# Shaping a nanobody against a DUF4258 protein

The target is a bacterial DUF4258 domain-containing protein.

Target sequence: MSKIGVHPRVARRHPEVTPEDVAAAMRGMISYRQRPTGEWLAVGLDGRGRLIELVYQYDEEDDFFFVFHGMTPPSGKTLRELGLER

Starting nanobody, numbered sequentially along the chain: DVQLVESGGGLVQPGGSLRLSCAASGFTFRANTLGWFRQAPGKEREFIGAIRLMFDNTYYADSEQGRFTISRDNSKNTLYLQMNSLRPEDTAVYYCAKNEQGFNLLGLASTYDYWGQGTLVTVSS

The two are predicted to dock like this:
Amino acid sequence: MSKIGVHPRVARRHPEVTPEDVAAAMRGMISYRQRPTGEWLAVGLDGRGRLIELVYQYDEEDDFFFVFHGMTPPSGKTLRELGLER
Amino acid sequence: DVQLVESGGGLVQPGGSLRLSCAASGFTFRANTLGWFRQAPGKEREFIGAIRLMFDNTYYADSEQGRFTISRDNSKNTLYLQMNSLRPEDTAVYYCAKNEQGFNLLGLASTYDYWGQGTLVTVSS
């Protein structure tokens, strides 16, 4: 059972993306990649069928995933980086 | 460095059971996808199943459904393959592998970038 933490800045910057939307998109993840700097870039489907762009880290000490960026729709750069755009 | 070390292989009689282990190190276990493959003599590697460790999402090849179960122990960074009702056709070297990209086809060996050395399972009378 994985725990998900969502940074308050996500909803502040993107009010249309709630913590519940982030959690759903994490569970509905369709593509992900670990960047060389260690954080993860991903795209997932939320409970409303929107594609959510996500950036997160794993907190080993507390065994949870910390999401510090979430927005919809994903940027073109994100889609290209994940191989989801032609 | 990423390391995957399989163990638990051996000789077992038909109808028997065996649990394989894959000890993982050198990467964030919980954030990754790991798979089990096997290779019988003279054949290509065959997909058994995979797990996305973040949410315990397991995926199995159709041919292995019902007899094999993937599990893990997060405190030991260890992946398991429980194999039941073993048959002589299950004789193979069993591999644990790490998938690096989430949109890769999980059943294609070419999408896995790190592999263990394998552990031999022999099913014979």
């Amino acid at each position: 059972m994985s725990k998900i933490g969502v940074h308050p800045r996500v909803a502040r910057r993107h009010p249309e993306v709630t913590p519940e939307d982030v959690a759903a998109a994490m569970r509905g993840m369709i593509s992900y990649r670990q960047r060389p700097t260690g954080e993860w870039l991903a795209v997932g489907l939320d409970g409303r069928g929107r594609l959510i762009e996500l950036v997160y880290q794993y907190d080993e000490e507390d065994d949870f995933f910390f999401v510090f960026h979430g927005m919809t729709p994903p940027s073109g750069k994100t889609l290209r980086e994940l191989g989801l755009e032609r | 460095d990423v390391q995957l070390v399989e163990s638990g292989g051996g000789l077992v009689q038909p109808g028997g059971s065996l649990r394989l282990s894959c000890a993982a190190s050198g990467f964030t276990f919980r954030a990754n996808t790991l798979g089990w493959f096997r290779q019988a003599p003279g054949k290509e590697r065959e997909f058994i199943g995979a797990i996305r460790l973040m949410f315990d999402n397991t995926y199995y090849a159709d041919s292995e459904q019902g007899r094999f179960t993937i599990s893990r122990d997060n405190s030991k960074n260890t992946l398991y393959l429980q194999m039941n009702s073993l048959r002589p056709e299950d004789t193979a070297v069993y591999y644990c592998a790490k998938n690096e990209q989430g949109f890769n086809l999980l059943g294609l060996a070419s999408t896995y970038d790190y592999w263990g050395q394998g552990t031999l399972v022999t099913v014979s009378s």

All structures and mutation effects here are inferred from computational predictions, not measured.

## CDR2, CDR3 and the target strand around S31

What do M54T, Q101V and F103Y do to the starting nanobody, our first baseline?

Result: The design is a poorer predicted binder. In the baseline, binder M54 nestles among target M26, M29, Y56 and F65, and binder F103 rests on target S31. Threonine may be too short for that hydrophobic patch, but the variant cannot be placed reliably, leaving the cause open.

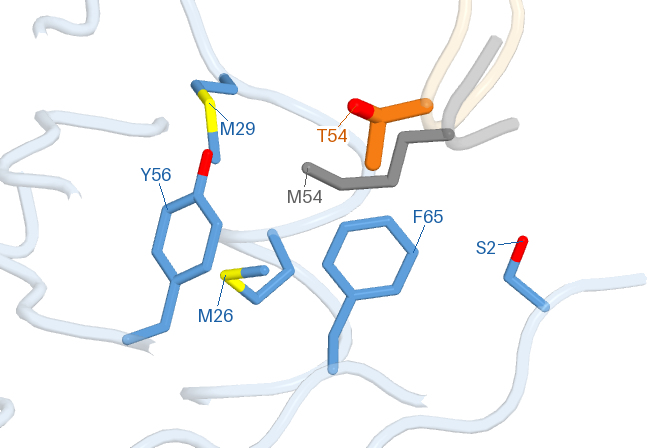
M54T beside target M26, M29, Y56 and F65, with the old side chain gray, the new one orange and target residues blue. In every panel, a dashed line is a polar contact in that particular model; the discussion ignores those that don't recur across predictions.

How about D56G, Q101E and L106Y?

Result: The calculation disfavors them. Binder D56 and L106 have no stable contacts to lose, and Q101 only grazes target Y32 and R33. No dependable binding arrangement emerges, and the old contacts do not explain why.

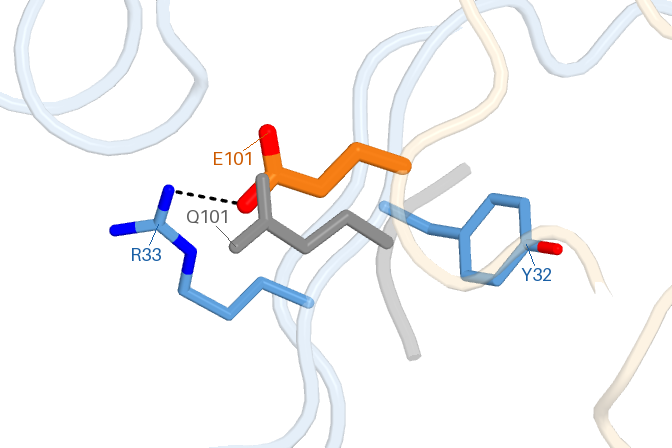
Q101E near target Y32 and R33.

What happens with F103N and N104S in CDR3?

Result: This is a better predicted binder and becomes the baseline. The phenylalanine contact with target S31 goes, and both new residues merely brush target I30. Nearby, however, binder Q101 now hydrogen-bonds to target S31 and pairs backbone to backbone with target Y32. Smaller side chains may let the loop settle against this strand.

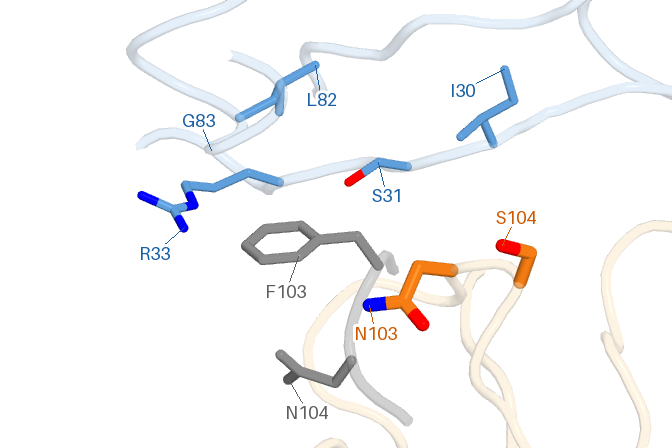
F103N and N104S with target I30, S31 and R33.

## CDR1, CDR2 and the hydrophobic surface

How does this baseline respond to A31F, Q101V and G102M?

Result: The design is strongly disfavored by the calculation, with no reliable placement on the target. Binder A31 sits against target W40, where a rigid ring may not fit. Valine cannot reproduce the side-chain hydrogen bond of binder Q101, and replacing G102 restricts the loop, so any of the three could contribute.

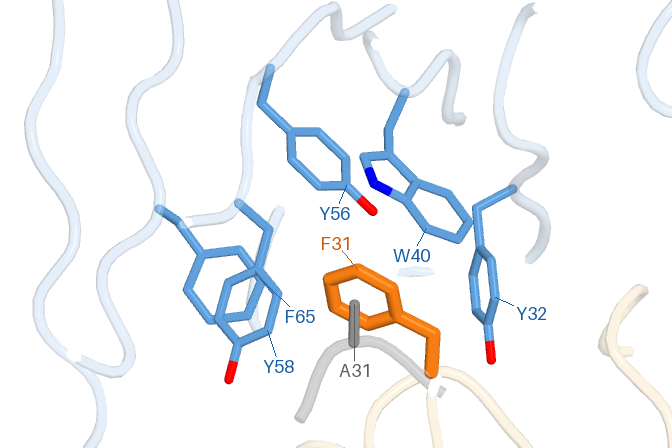
A31F among target W40, Y56, Y58 and F65.

What follows from T28R, A31Y and M54K?

Result: Predicted binding is far poorer. In the baseline, binder T28 touches target Y58, while binder A31 and M54 occupy the hydrophobic surface. The new geometry is uncertain, but burying a lysine charge there is plausibly costly, as is crowding in a tyrosine.

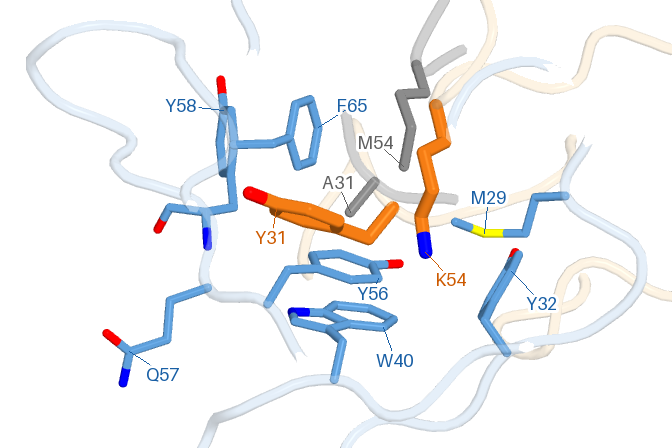
M54K and A31Y laid onto the earlier pose, with target M29, W40, Y56 and F65.

Do R52K and N103F change the picture?

Result: The pair is disfavored by the calculation and yields no trustworthy complex. Binder R52 donates a hydrogen bond to the backbone of target M29, which the shorter lysine may struggle to reach. N103F also restores the starting ring in place of a faint contact with target I30, so the effects cannot be separated.

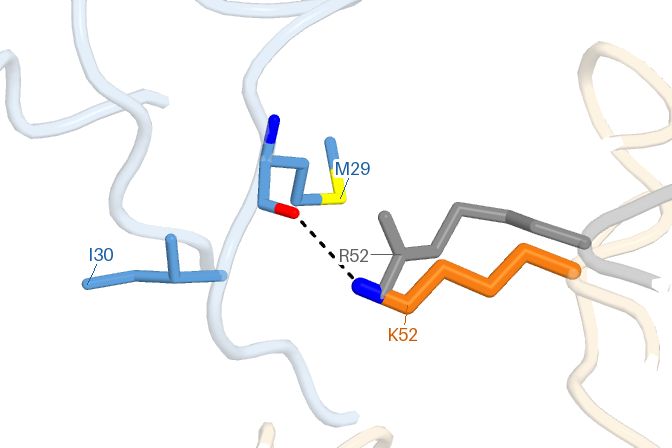
R52K beside target M29 and I30.

What about T28F and R30I in CDR1?

Result: They give a much poorer predicted binder, whose position is unresolved. Both original residues lean on target Y58, and binder R30 also forms a hydrogen bond with target S2 and a salt bridge with target D63. Isoleucine's side chain can supply neither polar interaction, a likely part of the loss.

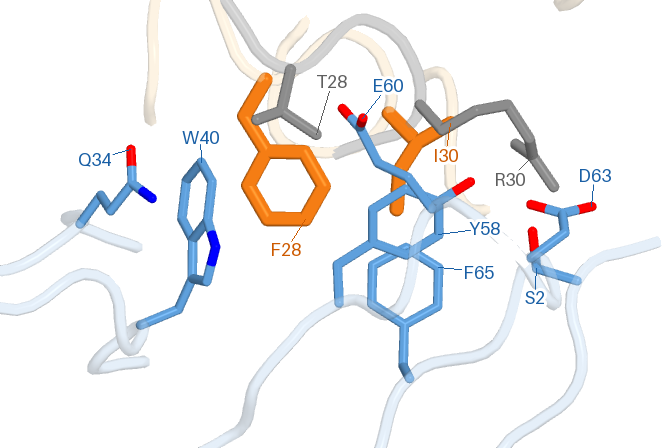
T28F and R30I laid onto the earlier pose, with target S2, Y58 and D63.

Where do T28R, N32T and F55Q lead?

Result: The calculation strongly disfavors this design and finds no clear docking arrangement. Binder F55 normally lies against target M1, I4, M26 and R27, and polar glutamine is probably a poor substitute on that largely greasy surface. Changing binder T28, beside target Y58, or the lightly engaged binder N32 may matter too.

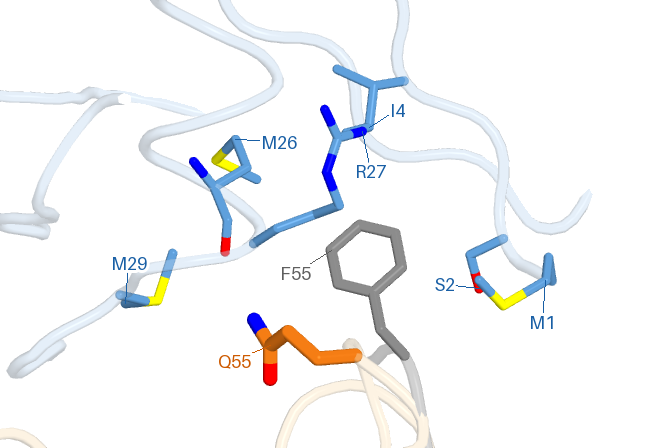
F55Q laid onto the earlier pose, with target M1, I4, M26 and R27.

And F55Y together with G102F?

Result: This is a far poorer predicted binder. Tyrosine keeps the ring but brings a hydroxyl to the patch around target I4 and M26. Phenylalanine adds bulk where binder G102 skims target I30 and Y32. Either could disturb the fit, though there is no dependable structure to tell us which.

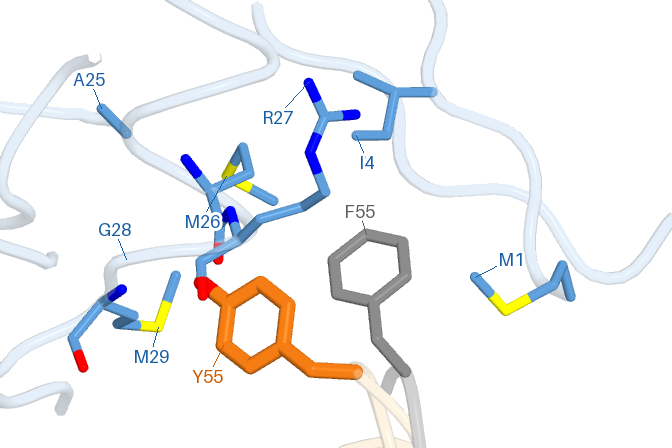
F55Y laid onto the earlier pose, with target I4, M26 and R27.

## Around target W40 and I30

What is the effect of A31M, N32Y and S104V?

Result: The design is favored by the calculation, and all three mutations carry forward. Where alanine reaches only target W40, binder M31 also meets target Y56, Y58 and F65. A flexible methionine may fit this aromatic cluster better than the rings tried earlier. Binder Y32 turns glancing contacts with target Y32 and W40 into close packing, as binder V104 does with target I30.

Elsewhere, binder F55 gains contact with target F65, binder Q101 meets target R33, and the binder G102 backbone bonds to target S31. In exchange, binder M54 loses its hydrogen bond to target S2, and binder Q101 loses those to target S31 and Y32.

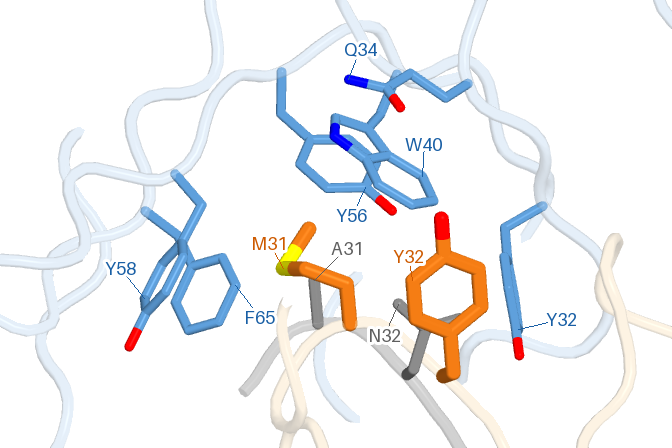
A31M and N32Y with target Y32, W40, Y56, Y58 and F65.

What if N99Q accompanies V104S, a return to serine?

Result: A better predicted binder emerges and takes over as the baseline. Binder position 99 gives up its hydrogen bond to target Y32. Binder S104 trades valine's packing for a backbone-to-backbone hydrogen bond with target I30, and binder Q101 regains its bond to target S31. The loop's alignment along the strand may count for more than side-chain bulk here, although neither mutation is tested alone.

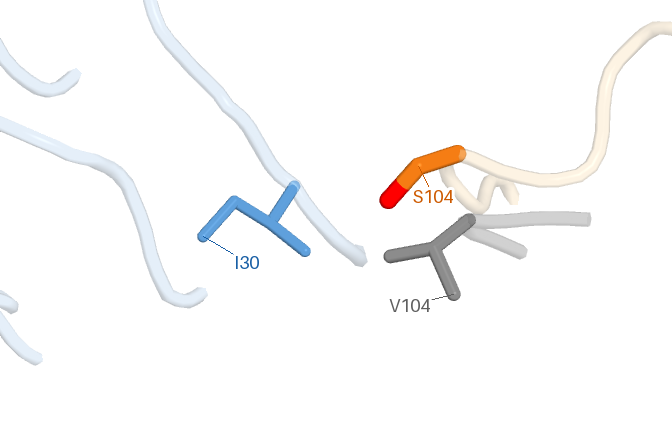
V104S beside target I30.

How do T28V and Q101D fare?

Result: The calculation disfavors the pair. Binder V28 keeps the contact with target Y58 and adds target E60, while binder D101 forms a salt bridge with target R33. But glutamine's hydrogen bonds to target S31 and the L82 backbone disappear, as do the bonds from binder G102 to target S31 and binder S104 to target I30. The charge pair apparently does not repay that network.

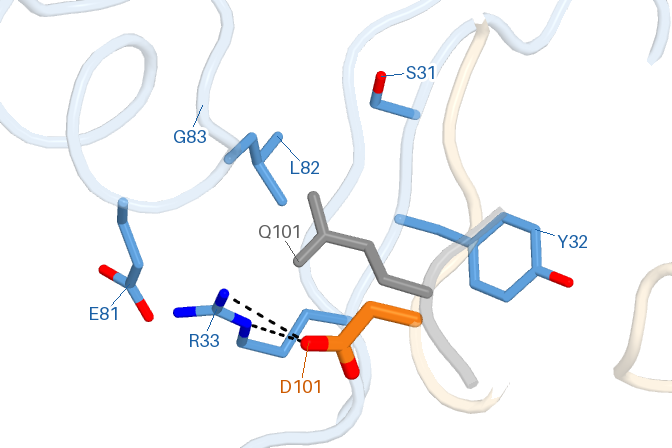
Q101D with target S31, R33 and L82.

What comes of M31A and Y32N, both reversions, plus T58I?

Result: This is a poorer predicted binder. Binder A31 retains target W40 and F65 but loses Y56 and Y58, and binder N32 hardly reaches target W40. Binder F55 also loses target F65, though binder M54 picks up target M26. Since binder position 58 makes no lasting contact either way, the reduced CDR1 packing is the likelier cause.

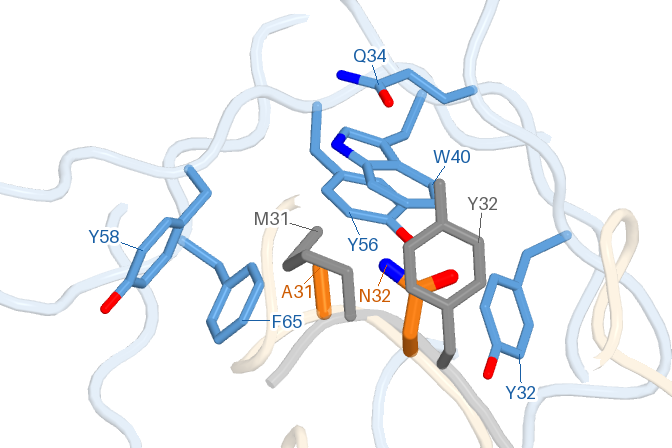
M31A and Y32N with target W40, Y56, Y58 and F65.

## CDR2 and the patch around target M29

What do the neighboring mutations M54F and F55K do?

Result: They are strongly disfavored by the calculation. Binder F54 lies against target I4, M26, R27 and F65, much of the old F55 site, and leaves target M29 and Y56 behind. Binder K55 finds no steady partner. Despite some new contacts elsewhere, binder R52 and Q101 lose their hydrogen bonds to target M29 and S31, respectively. One ring seems unable to do the work of two hydrophobic residues.

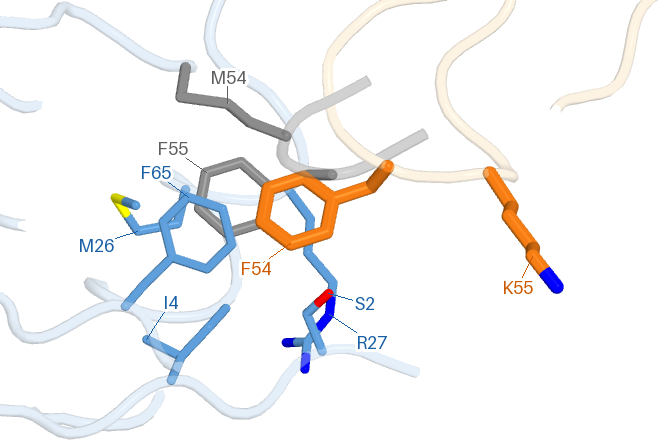
M54F and F55K with target I4, M26, R27 and F65, the old binder laid onto the new pose.

How does Y32F combine with M54W?

Result: Predicted binding is much poorer, and no convincing complex forms. Phenylalanine keeps the ring that binder Y32 sets against target W40. Tryptophan is the larger change and may be too bulky for methionine's place among target M29, Y56 and F65.

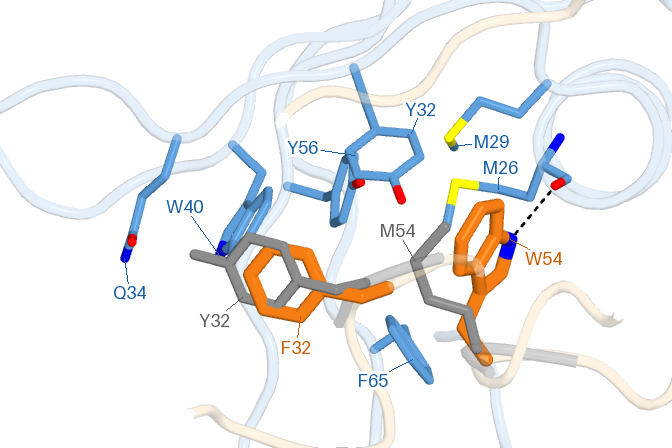
M54W and Y32F with target M29, W40, Y56 and F65.

What about Y32H with R52N?

Result: The design is disfavored by the calculation. Binder H32 still touches target W40, but binder N52 loses arginine's hydrogen bond to the target M29 backbone. New contacts from binder M54 to target S2 and Y32 do not appear to compensate. As with R52K, arginine's reach may matter, though histidine's smaller ring could contribute.

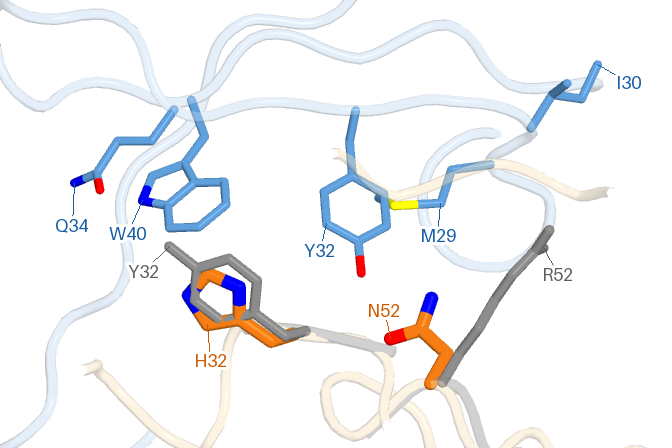
Y32H and R52N with target M29, Y32 and W40.

## What this target wants from a binder

The best design is the baseline reached with N99Q and V104S. It carries A31M, N32Y, N99Q, F103N and N104S relative to the start and is a far better predicted binder, with a confidently modelled interface.

Final sequence: DVQLVESGGGLVQPGGSLRLSCAASGFTFRMYTLGWFRQAPGKEREFIGAIRLMFDNTYYADSEQGRFTISRDNSKNTLYLQMNSLRPEDTAVYYCAKQEQGNSLLGLASTYDYWGQGTLVTVSS

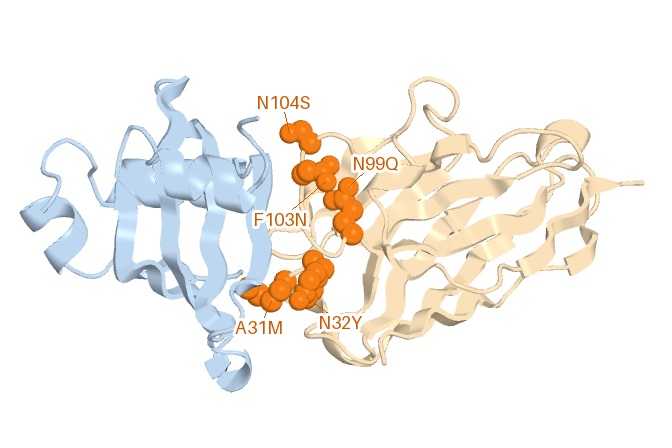
The final complex, with the target pale blue, the binder pale orange and side chains that differ from the start as orange spheres.

The predictions favor a hydrophobic center: flexible methionines at binder positions 31 and 54 against target Y56 and F65, tyrosine at 32 against target W40, and phenylalanine at 55 against target I4 and M26.

Around it, they favor long polar side chains, with binder R30 reaching target S2 and D63, binder R52 reaching the target M29 backbone, and binder Q101 linking target S31 and L82. Small residues appear to suit binder positions 102 and 104, whose backbones bond along target I30 to Y32, and position 28 beside target Y58.

Because the mutations come in groups, individual preferences remain inferences. Still, the predictions argue against rings at binder positions 31, 54 and 102, polar or charged replacements at 54 and 55, and giving up R30, R52 or Q101.